# Mutational analysis of a nanobody against a Streptomyces acyl-CoA thioesterase

This site on a Streptomyces acyl-CoA thioesterase asks a binder to satisfy mixed chemistry. Its strands present nonpolar side chains (L5, I78, L96) and polar backbone groups among charged residues (E75, R82, D98, D101), which are costly to bury without partners. All structures and outcomes here are computed, and none has been tested by experiment.

Target: MNAFLHGVTVRWSDMNAYAIVGDAAIASYIEEACGALVMKLAHHAIPSSGPTPRLAYLTLRQHIDYHRPLHWQAEPLIISLRVLRIRPSAVELHALVDCADTPFAEAHVLSACWNTTRRRPHLIDSAQRAVLTDYLTHRGGTPLSQGSISTLHVTMTSPETHTPTSHPQNREPKDPGKSGAAAAIRSGDPF

Starting nanobody: QVQLVESGGGLVQPGGSLRLSCAASGIDFSNSAVGWYRQAPGKQRELVARSFSSGQTFYADSVKGRFTISRDNDKSTVYLQMNSLKPEDTAVYYCNIRTYNPYRGPGTSSWGQGTQVTVSS

Backbone model:
């Protein structure tokens, strides 16, 4: 049983004023990895006798936990994707943002197969389901427990208007390798 | 259970070429991130090249255009073709494979014992 692995180079432009990779940049790395998996699925589409549908895989929901601050580094990140569940027209993915055996972020992604011409969900065909099954976290007929896969629920209650629009990290720049992110986590960071 | 065997190192003159090989056993090679690191005396180990299961490759800036990583999934082997070798390429070269275990969490690194590359005039 395998994970789908994709590499991403941290770009200088991804740094925020604190020399830490921004939250949106990390989400974009996860999206890049998901896109690479979708490209692999596209190579396995079953030919049809009718018009080829214009399909897209659209992110319907993404929950991200940021475990530790990510600084610039020359070594590419490894984004590992695993399939948690295959629905008729959607797939649930787990993503891990990792480098040098250190996890920086995790995500649960709900991605839907969508017919862009008909503007409705499209059933994932059997060949694409077979590819997704290669990455499925279950094997041997015994599913993994919920505790073996980080099931992350973003707290939907944001801090009230007394919370400034800035991120919970300190607003002053900080040296790489020292981060205020931990001090800010309790103040309503999942945003 | 995982075993990595590097070969192909040696002594070569500047401007020369070598091809490193790393044969792997005990893993699903086709769905692993594979790569080469090197360590020169007194320096930290650095990533030289990596091939991801997505088909993507990465190279350190110091070797771009001179080194090429490739893989043969049927033979579970990763290669590093090193051209236009320079004295600063002298190091022990290590094969590295990152596998991700869906039961135990993040991937584990597996390392070879290394093969010496020496570039001297």
């Amino acid at each position: 049983m395998n994970a789908f692995l994709h590499g991403v180079t941290v770009r200088w432009s991804d740094m925020n004023a604190y020399a830490i990779v921004g939250d949106a940049a990390i989400a974009s790395y996860i999206e890049e990895a998901c896109g690479a998996l979708v490209m692999k699925l596209a190579h396995h589409a079953i030919p049809s006798s009718g018009p080829t549908p214009r399909l897209a895989y659209l992110t319907l929901r993404q929950h991200i936990d940021y475990h530790r601050p990510l600084h610039w580094q020359a070594e590419p990140l490894i984004i590992s994707l695993r399939v948690l569940r295959i629905r008729p027209s959607a797939v649930e993915l787990h993503a891990l943002v990792d480098c040098a055996d250190t996890p920086f972020a995790e995500a649960h992604v709900l991605s839907a197969c969508w017919n862009t011409t008909r503007r409705r969900p499209h059933l994932i065909d059997s060949a694409q389901r077979a590819v997704l099954t290669d990455y499925l976290t279950h094997r041997g007929g015994t599913p993994l427990s919920q505790g073996s896969i980080s099931t992350l629920h973003v707290t939907m209650t944001s801090p009230e208007t007394h919370t400034p629009t800035s991120h919970p990290q300190n607003r002053e720049p900080k040296d790489p390798g020292k981060s205020g992110a931990a001090a800010a986590i309790r103040s309503g960071d999942p945003f | 259970q995982v075993q990595l065997v590097e070969s192909g190192g040696g002594l070569v003159q500047p401007g020369g070429s070598l091809r490193l090989s790393c044969a792997a056993s005990g893993i699903d090679f086709s769905n692993s991130a594979v790569g080469w690191y090197r360590q020169a005396p007194g320096k930290q180990r650095e990533l030289v090249a990596r091939s991801f299961s997505s088909g993507q490759t990465f190279y350190a800036d110091s070797v771009k255009g001179r080194f090429t990583i490739s893989r043969d999934n049927d033979k579970s082997t990763v290669y590093l073709q090193m051209n236009s070798l320079k004295p600063e390429d002298t190091a022990v070269y290590y094969c590295n494979i990152r596998t991700y275990n869906p039961y135990r969490g993040p991937g584990t690194s597996s390392w070879g014992q290394g093969t010496q590359v020496t570039v001297s005039s």

Numbering is sequential along each chain and follows no antibody scheme. All mutations are in the binder, and each variant is built on and compared with the template, the best design so far.

## F58L

F58, in CDR2, rests against target G7 and P76. F58L leaves the binder with much weaker predicted binding. Leucine reaches the same residues, while binder L47 loses contact with target E75. These small changes hardly explain the drop, although a flat ring may cover this surface better.

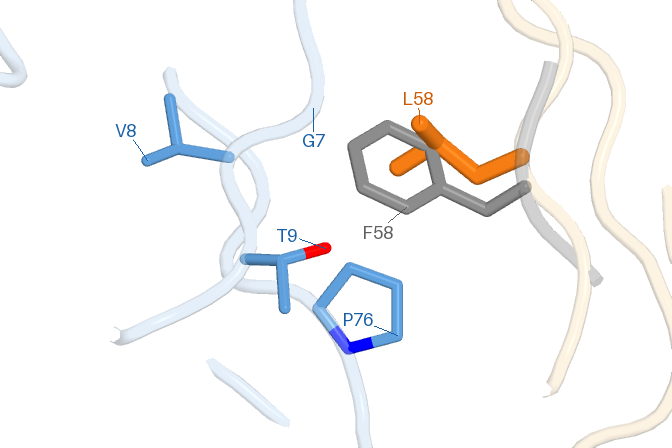
F58L beside target G7, V8, T9 and P76, with the old side chain gray, the new one orange and target residues blue. Here and below, any dashes link polar atoms that lie close in one sampled model; the text follows the consensus of the predictions, so the two can differ.

## S54L, T108R and S109R

S54, in CDR2, contacts target F4 and hydrogen-bonds to H6 and the L5 backbone. In CDR3, T108 grazes target D101 and S109 hydrogen-bonds to it. Predicted binding with these mutations worsens sharply. The pose shifts, and L54 retains only the F4 contact. R108 remains peripheral, while R109 forms salt bridges with target E75 and D101, which apparently cannot offset the lost hydrogen bonds.

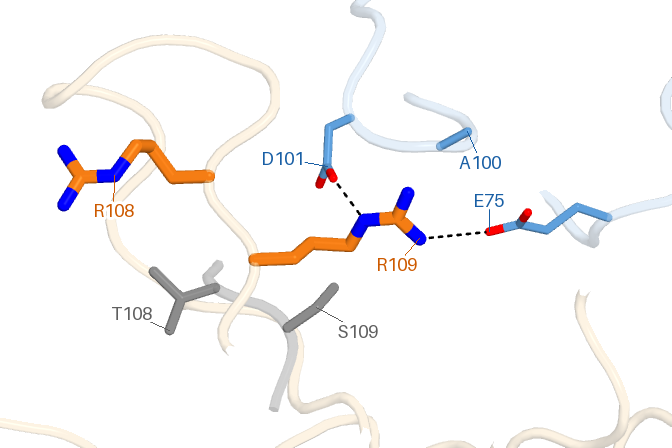
S109R and T108R with target E75, A100 and D101.

## Y100F and P102D

In CDR3, Y100 lies against target A3, L5, I78 and S80 and hydrogen-bonds to D98. P102 touches target M1 and bonds through its backbone to R82. Swapping in Y100F and P102D gives a stronger predicted binder, which becomes the template. F100 trades the D98 hydrogen bond for packing and gains a backbone bond to target R82, which D102 only brushes. Binder R104 gains a salt bridge with target E106. A resettled loop may be responsible, but neither mutation is isolated.

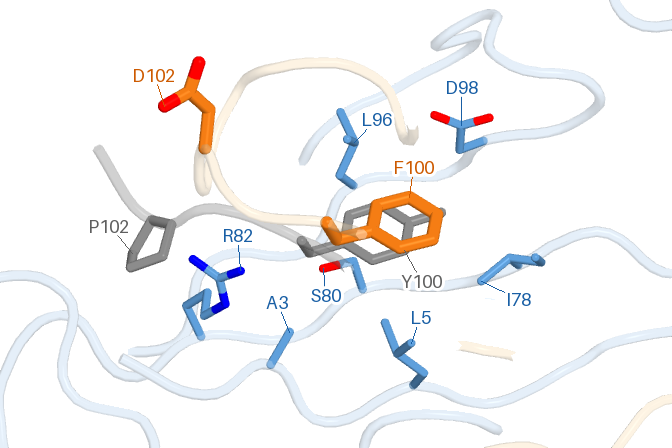
Y100F and P102D with target A3, L5, I78, S80, R82, L96 and D98.

## A33N and Q56G

A33, in CDR1, lightly touches target L5 and I78, while Q56, in CDR2, hydrogen-bonds to target H6 and the G7 backbone. Once A33N and Q56G are made, the binder is expected to grip far more loosely. No reliable complex emerges. Asparagine may crowd a nonpolar spot, or glycine may remove useful polar contacts.

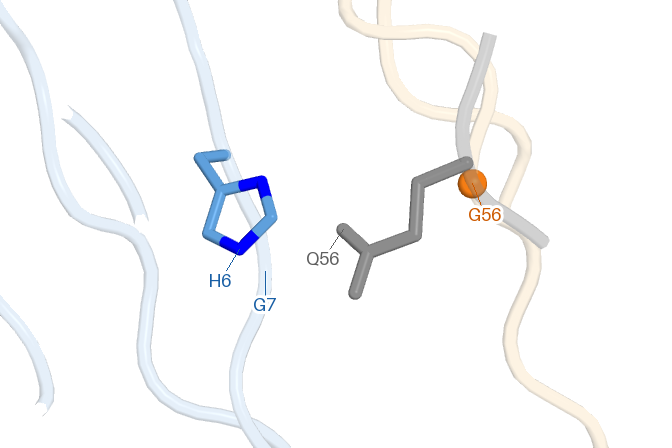
Q56G with target H6 and G7.

## S32F, Y103H and S109Y

S32, in CDR1, skims target L5. In CDR3, Y103 contacts target R82, L84, H94 and T137, and S109 bonds to D101. The modelled interface with these mutations is likely worse than the template's. The binder shifts: F32 remains marginal, H103 finds no stable partner and Y109 meets target A100. Binder S53 and S54 lose their bonds to the target L5 backbone, a plausible cost that cannot be assigned to one mutation.

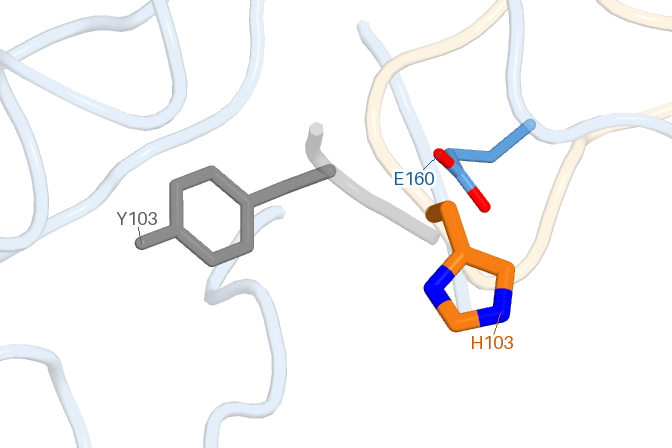
Y103H with target E160, the old binder laid onto the new pose.

## Q56N, R98Y and F100Y

Q56 bonds to target H6 and G7. R98, in CDR3, forms salt bridges with target D98 and D101, and F100 covers L5, I78, S80 and D98. This variant is predicted to bind more strongly and becomes the template, retaining D102. N56 keeps the bond to the G7 backbone. Y98 lies across target L5 and I78 and hydrogen-bonds to D98, while the restored Y100 contacts A3, S80 and R82. Tyrosine at 98 may suit a nonpolar patch bordered by an acid, though the credit is shared.

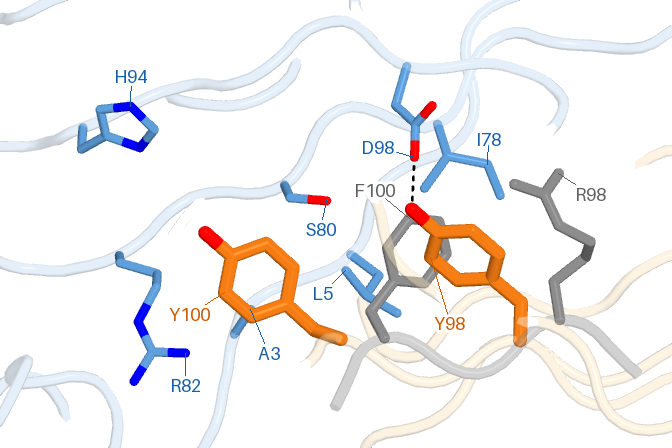
F100Y and R98Y with target A3, L5, I78, S80, R82, H94 and D98.

## N31S

N31, in CDR1, contacts and hydrogen-bonds to target N2. N31S leaves predicted binding about equal, and the template stands. Serine keeps the contact without the bond, suggesting that this bond contributes little.

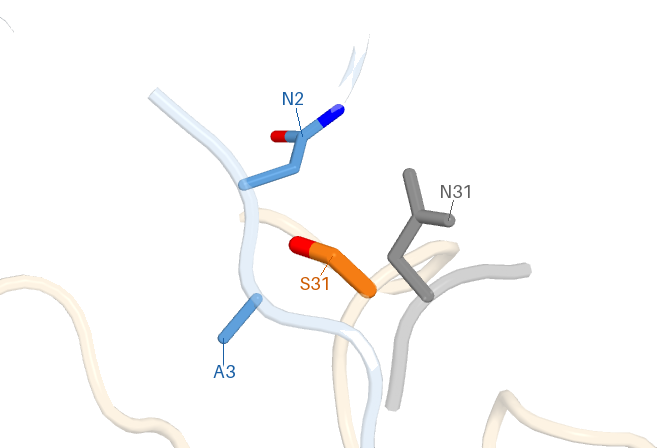
N31S with target N2 and A3.

## F52P

F52, in CDR2, spans target H6, G7, P76 and I78. Modelled binding with F52P deteriorates greatly. The variant has no dependable placement. Proline removes the aromatic surface and may also distort the backbone leading into S53 and S54.

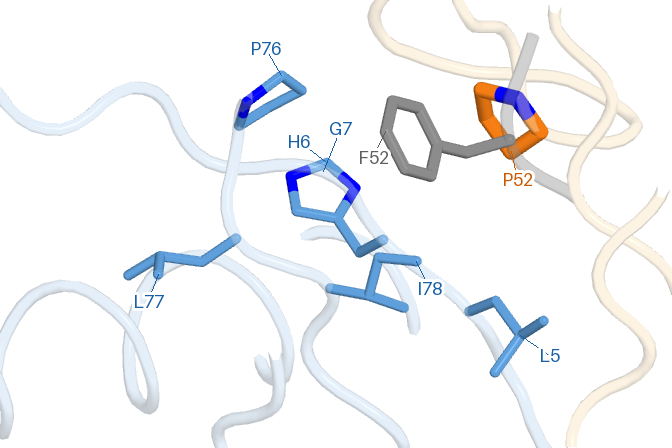
F52P with target L5, H6, G7, P76, L77 and I78, the variant laid onto the earlier design's pose.

## F52Q

Glutamine replaces the same ring over target H6, G7, P76 and I78. With F52Q swapped in, the binder ends up far weaker in prediction. Again no trustworthy pose is found. Glutamine lacks proline's backbone constraint, so loss of the ring is the likelier common cause.

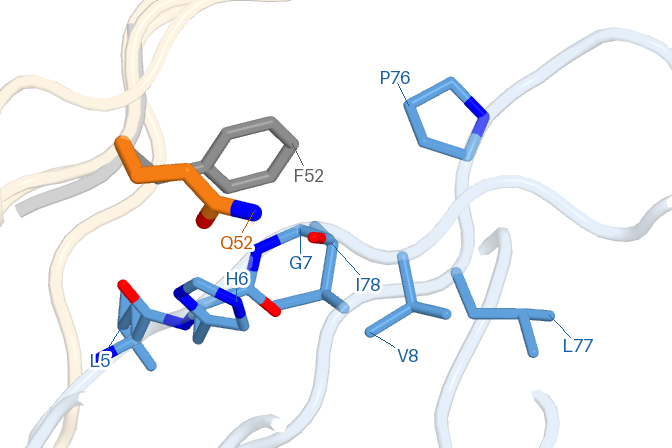
F52Q with target L5, H6, G7, V8, P76, L77 and I78, the variant laid onto the earlier design's pose.

## S54T, D102L and G107S

S54 bonds to target L5 and H6. In CDR3, D102 touches target M1, and the G107 backbone bonds to D98. Once these mutations are made, the predicted grip is much looser. L102 meets target R82 and L152, and S107 still bonds to D98. T54, like L54 earlier, keeps only the F4 contact, and binder S53 loses its backbone pairing with L5. Position 54 may have room for nothing larger than serine, although neither replacement is tested alone.

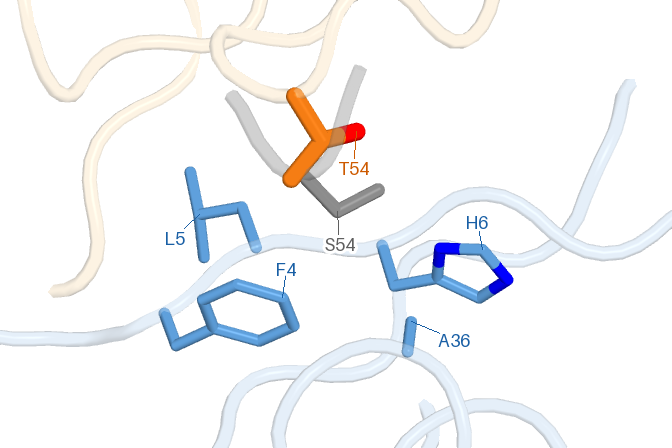
S54T with target F4, L5, H6 and A36.

## F52I

Isoleucine takes the place of F52 and its contacts with target H6, G7, P76 and I78. The computed interface for F52I is likely far worse than the template's. I52 reaches only target L5, and binder S53 and S54 lose their backbone pairing with that residue. Hydrophobicity alone appears insufficient; the broad ring probably helps position CDR2 against the strand.

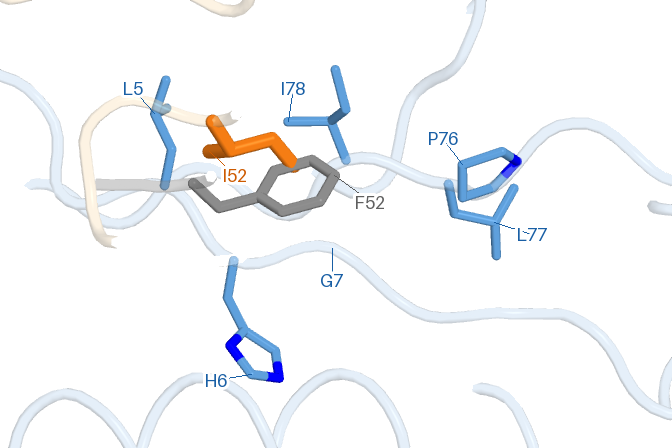
F52I with target L5, H6, G7, P76, L77 and I78.

## D28I, N31S and F58Y

In CDR1, D28 grazes target N2 and N31 bonds to it, while F58 rests on target P76. This variant is essentially no different from the template in predicted binding and is not adopted. I28 stays marginal, S31 contacts target N2 and A3, and Y58 keeps P76. Tyrosine's tolerance, unlike leucine's, fits an aromatic preference at 58.

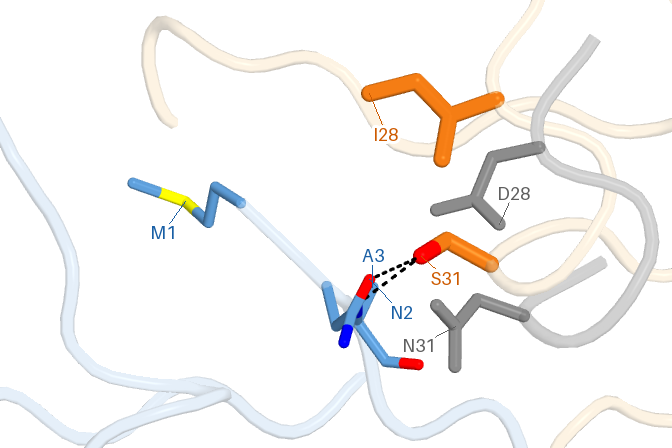
N31S and D28I with target M1, N2 and A3.

## N31S and F58Y

With D28 retained, these mutations again replace the partners of target N2 and P76. They leave an equally good predicted binder, and the template is unchanged. S31 now hydrogen-bonds to N2, and Y58 still covers P76. The similar outcome with either D28 or I28 suggests that position 28 matters little.

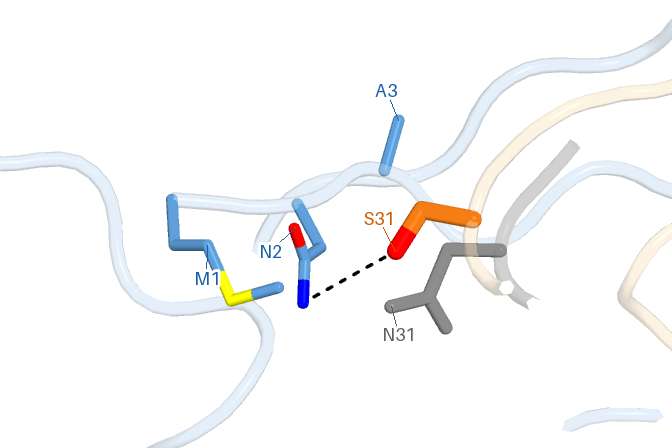
N31S with target M1, N2 and A3.

## S53T

S53, in CDR2, hydrogen-bonds to the target L5 backbone. Predicted binding with S53T improves, and this variant becomes the template. T53 preserves that bonding, adds a bond to the target A3 backbone and nestles against L5. Binder N31 exchanges its N2 bond for bonds to the M1 and A3 backbone. Threonine's methyl group probably adds packing while its hydroxyl serves the strand.

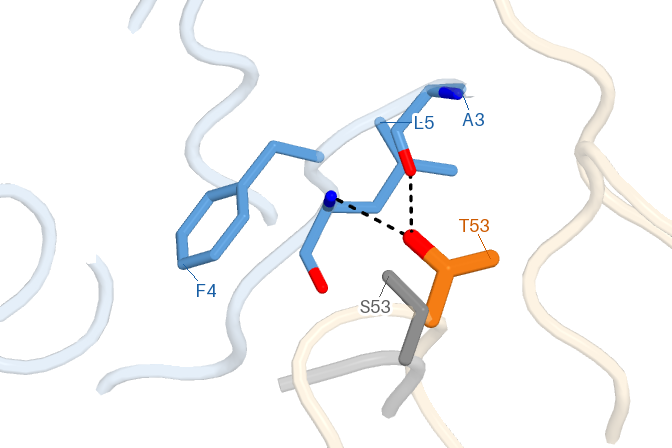
S53T with target A3, F4 and L5.

## Y98A, Y100G and G105Y

Y98 covers target L5, I78 and D98, and Y100 contacts M1, A3, L5, S80 and R82. G105, also in CDR3, bonds through its backbone to target R82. Swapping in these mutations gives a weaker predicted binder. The pose moves, A98 and G100 merely brush L5, and Y105 makes no lasting contact. Removing both rings likely uncovers the nonpolar patch, though G105Y may also contribute.

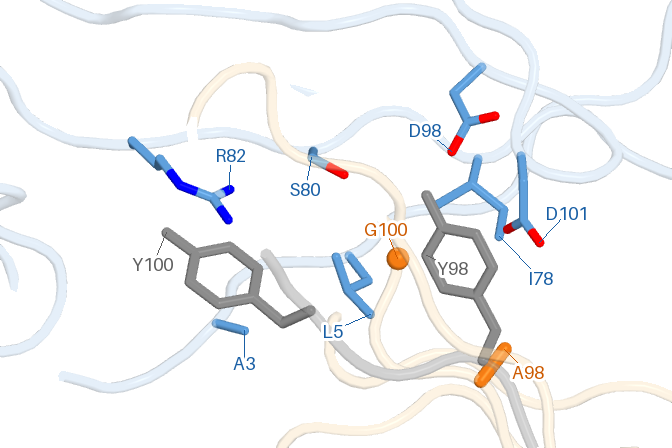
Y100G and Y98A with target A3, L5, I78, S80, R82, D98 and D101.

## S109N

S109 hydrogen-bonds to target D101 through side chain and backbone. Once S109N is made, the binder is expected to grip about as tightly, and the template is kept. N109 only skims target A100 and D101, and binder Y100 loses its bond to R82. These bonds appear dispensable.

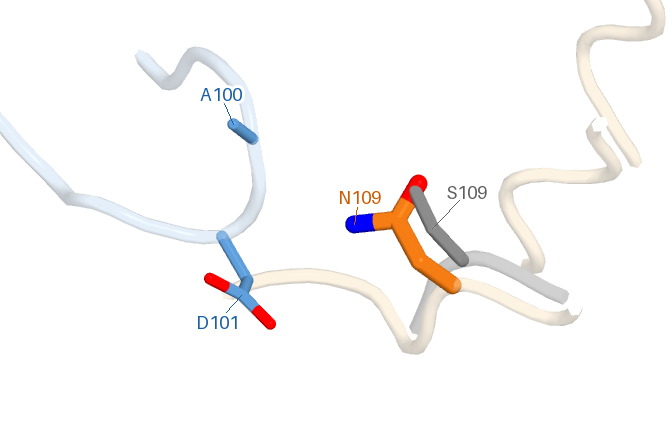
S109N with target A100 and D101.

## What the predictions favor

The best design carries S53T, Q56N, R98Y and P102D. Its interface is confidently modelled, and its predicted binding is far better than the starting nanobody's.

Best design: QVQLVESGGGLVQPGGSLRLSCAASGIDFSNSAVGWYRQAPGKQRELVARSFTSGNTFYADSVKGRFTISRDNDKSTVYLQMNSLKPEDTAVYYCNIYTYNDYRGPGTSSWGQGTQVTVSS

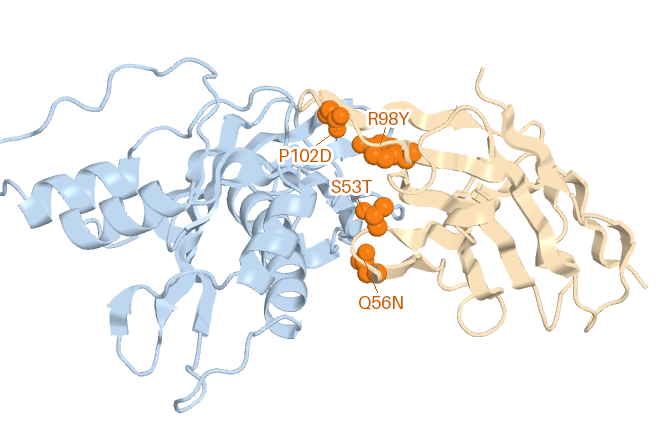
The whole final complex, with the target pale blue, the binder pale orange and side chains differing from the start as orange spheres.

The predictions favor a CDR2 that hydrogen-bonds along the target's A3–G7 backbone, with threonine at 53, serine at 54 and an amide side chain at 56. Beside these, they favor phenylalanine at 52 over target G7, P76 and I78, and phenylalanine or tyrosine at 58 over P76.

In CDR3, the favored design places tyrosines at 98 and 100 across target L5, I78 and S80, with polar contacts to D98 and R82. Framework Y37 and CDR2 R50 engage target E75, though neither is mutated here. Binder positions 28, 31 and 109 tolerate the substitutions D28I, N31S and S109N.

The predictions argue most directly against losing the ring at 52 or 58. Combined mutations also caution against enlarging 54, stripping the side chains from 56, 98 or 100, and gaining salt bridges at the expense of backbone pairing with target L5.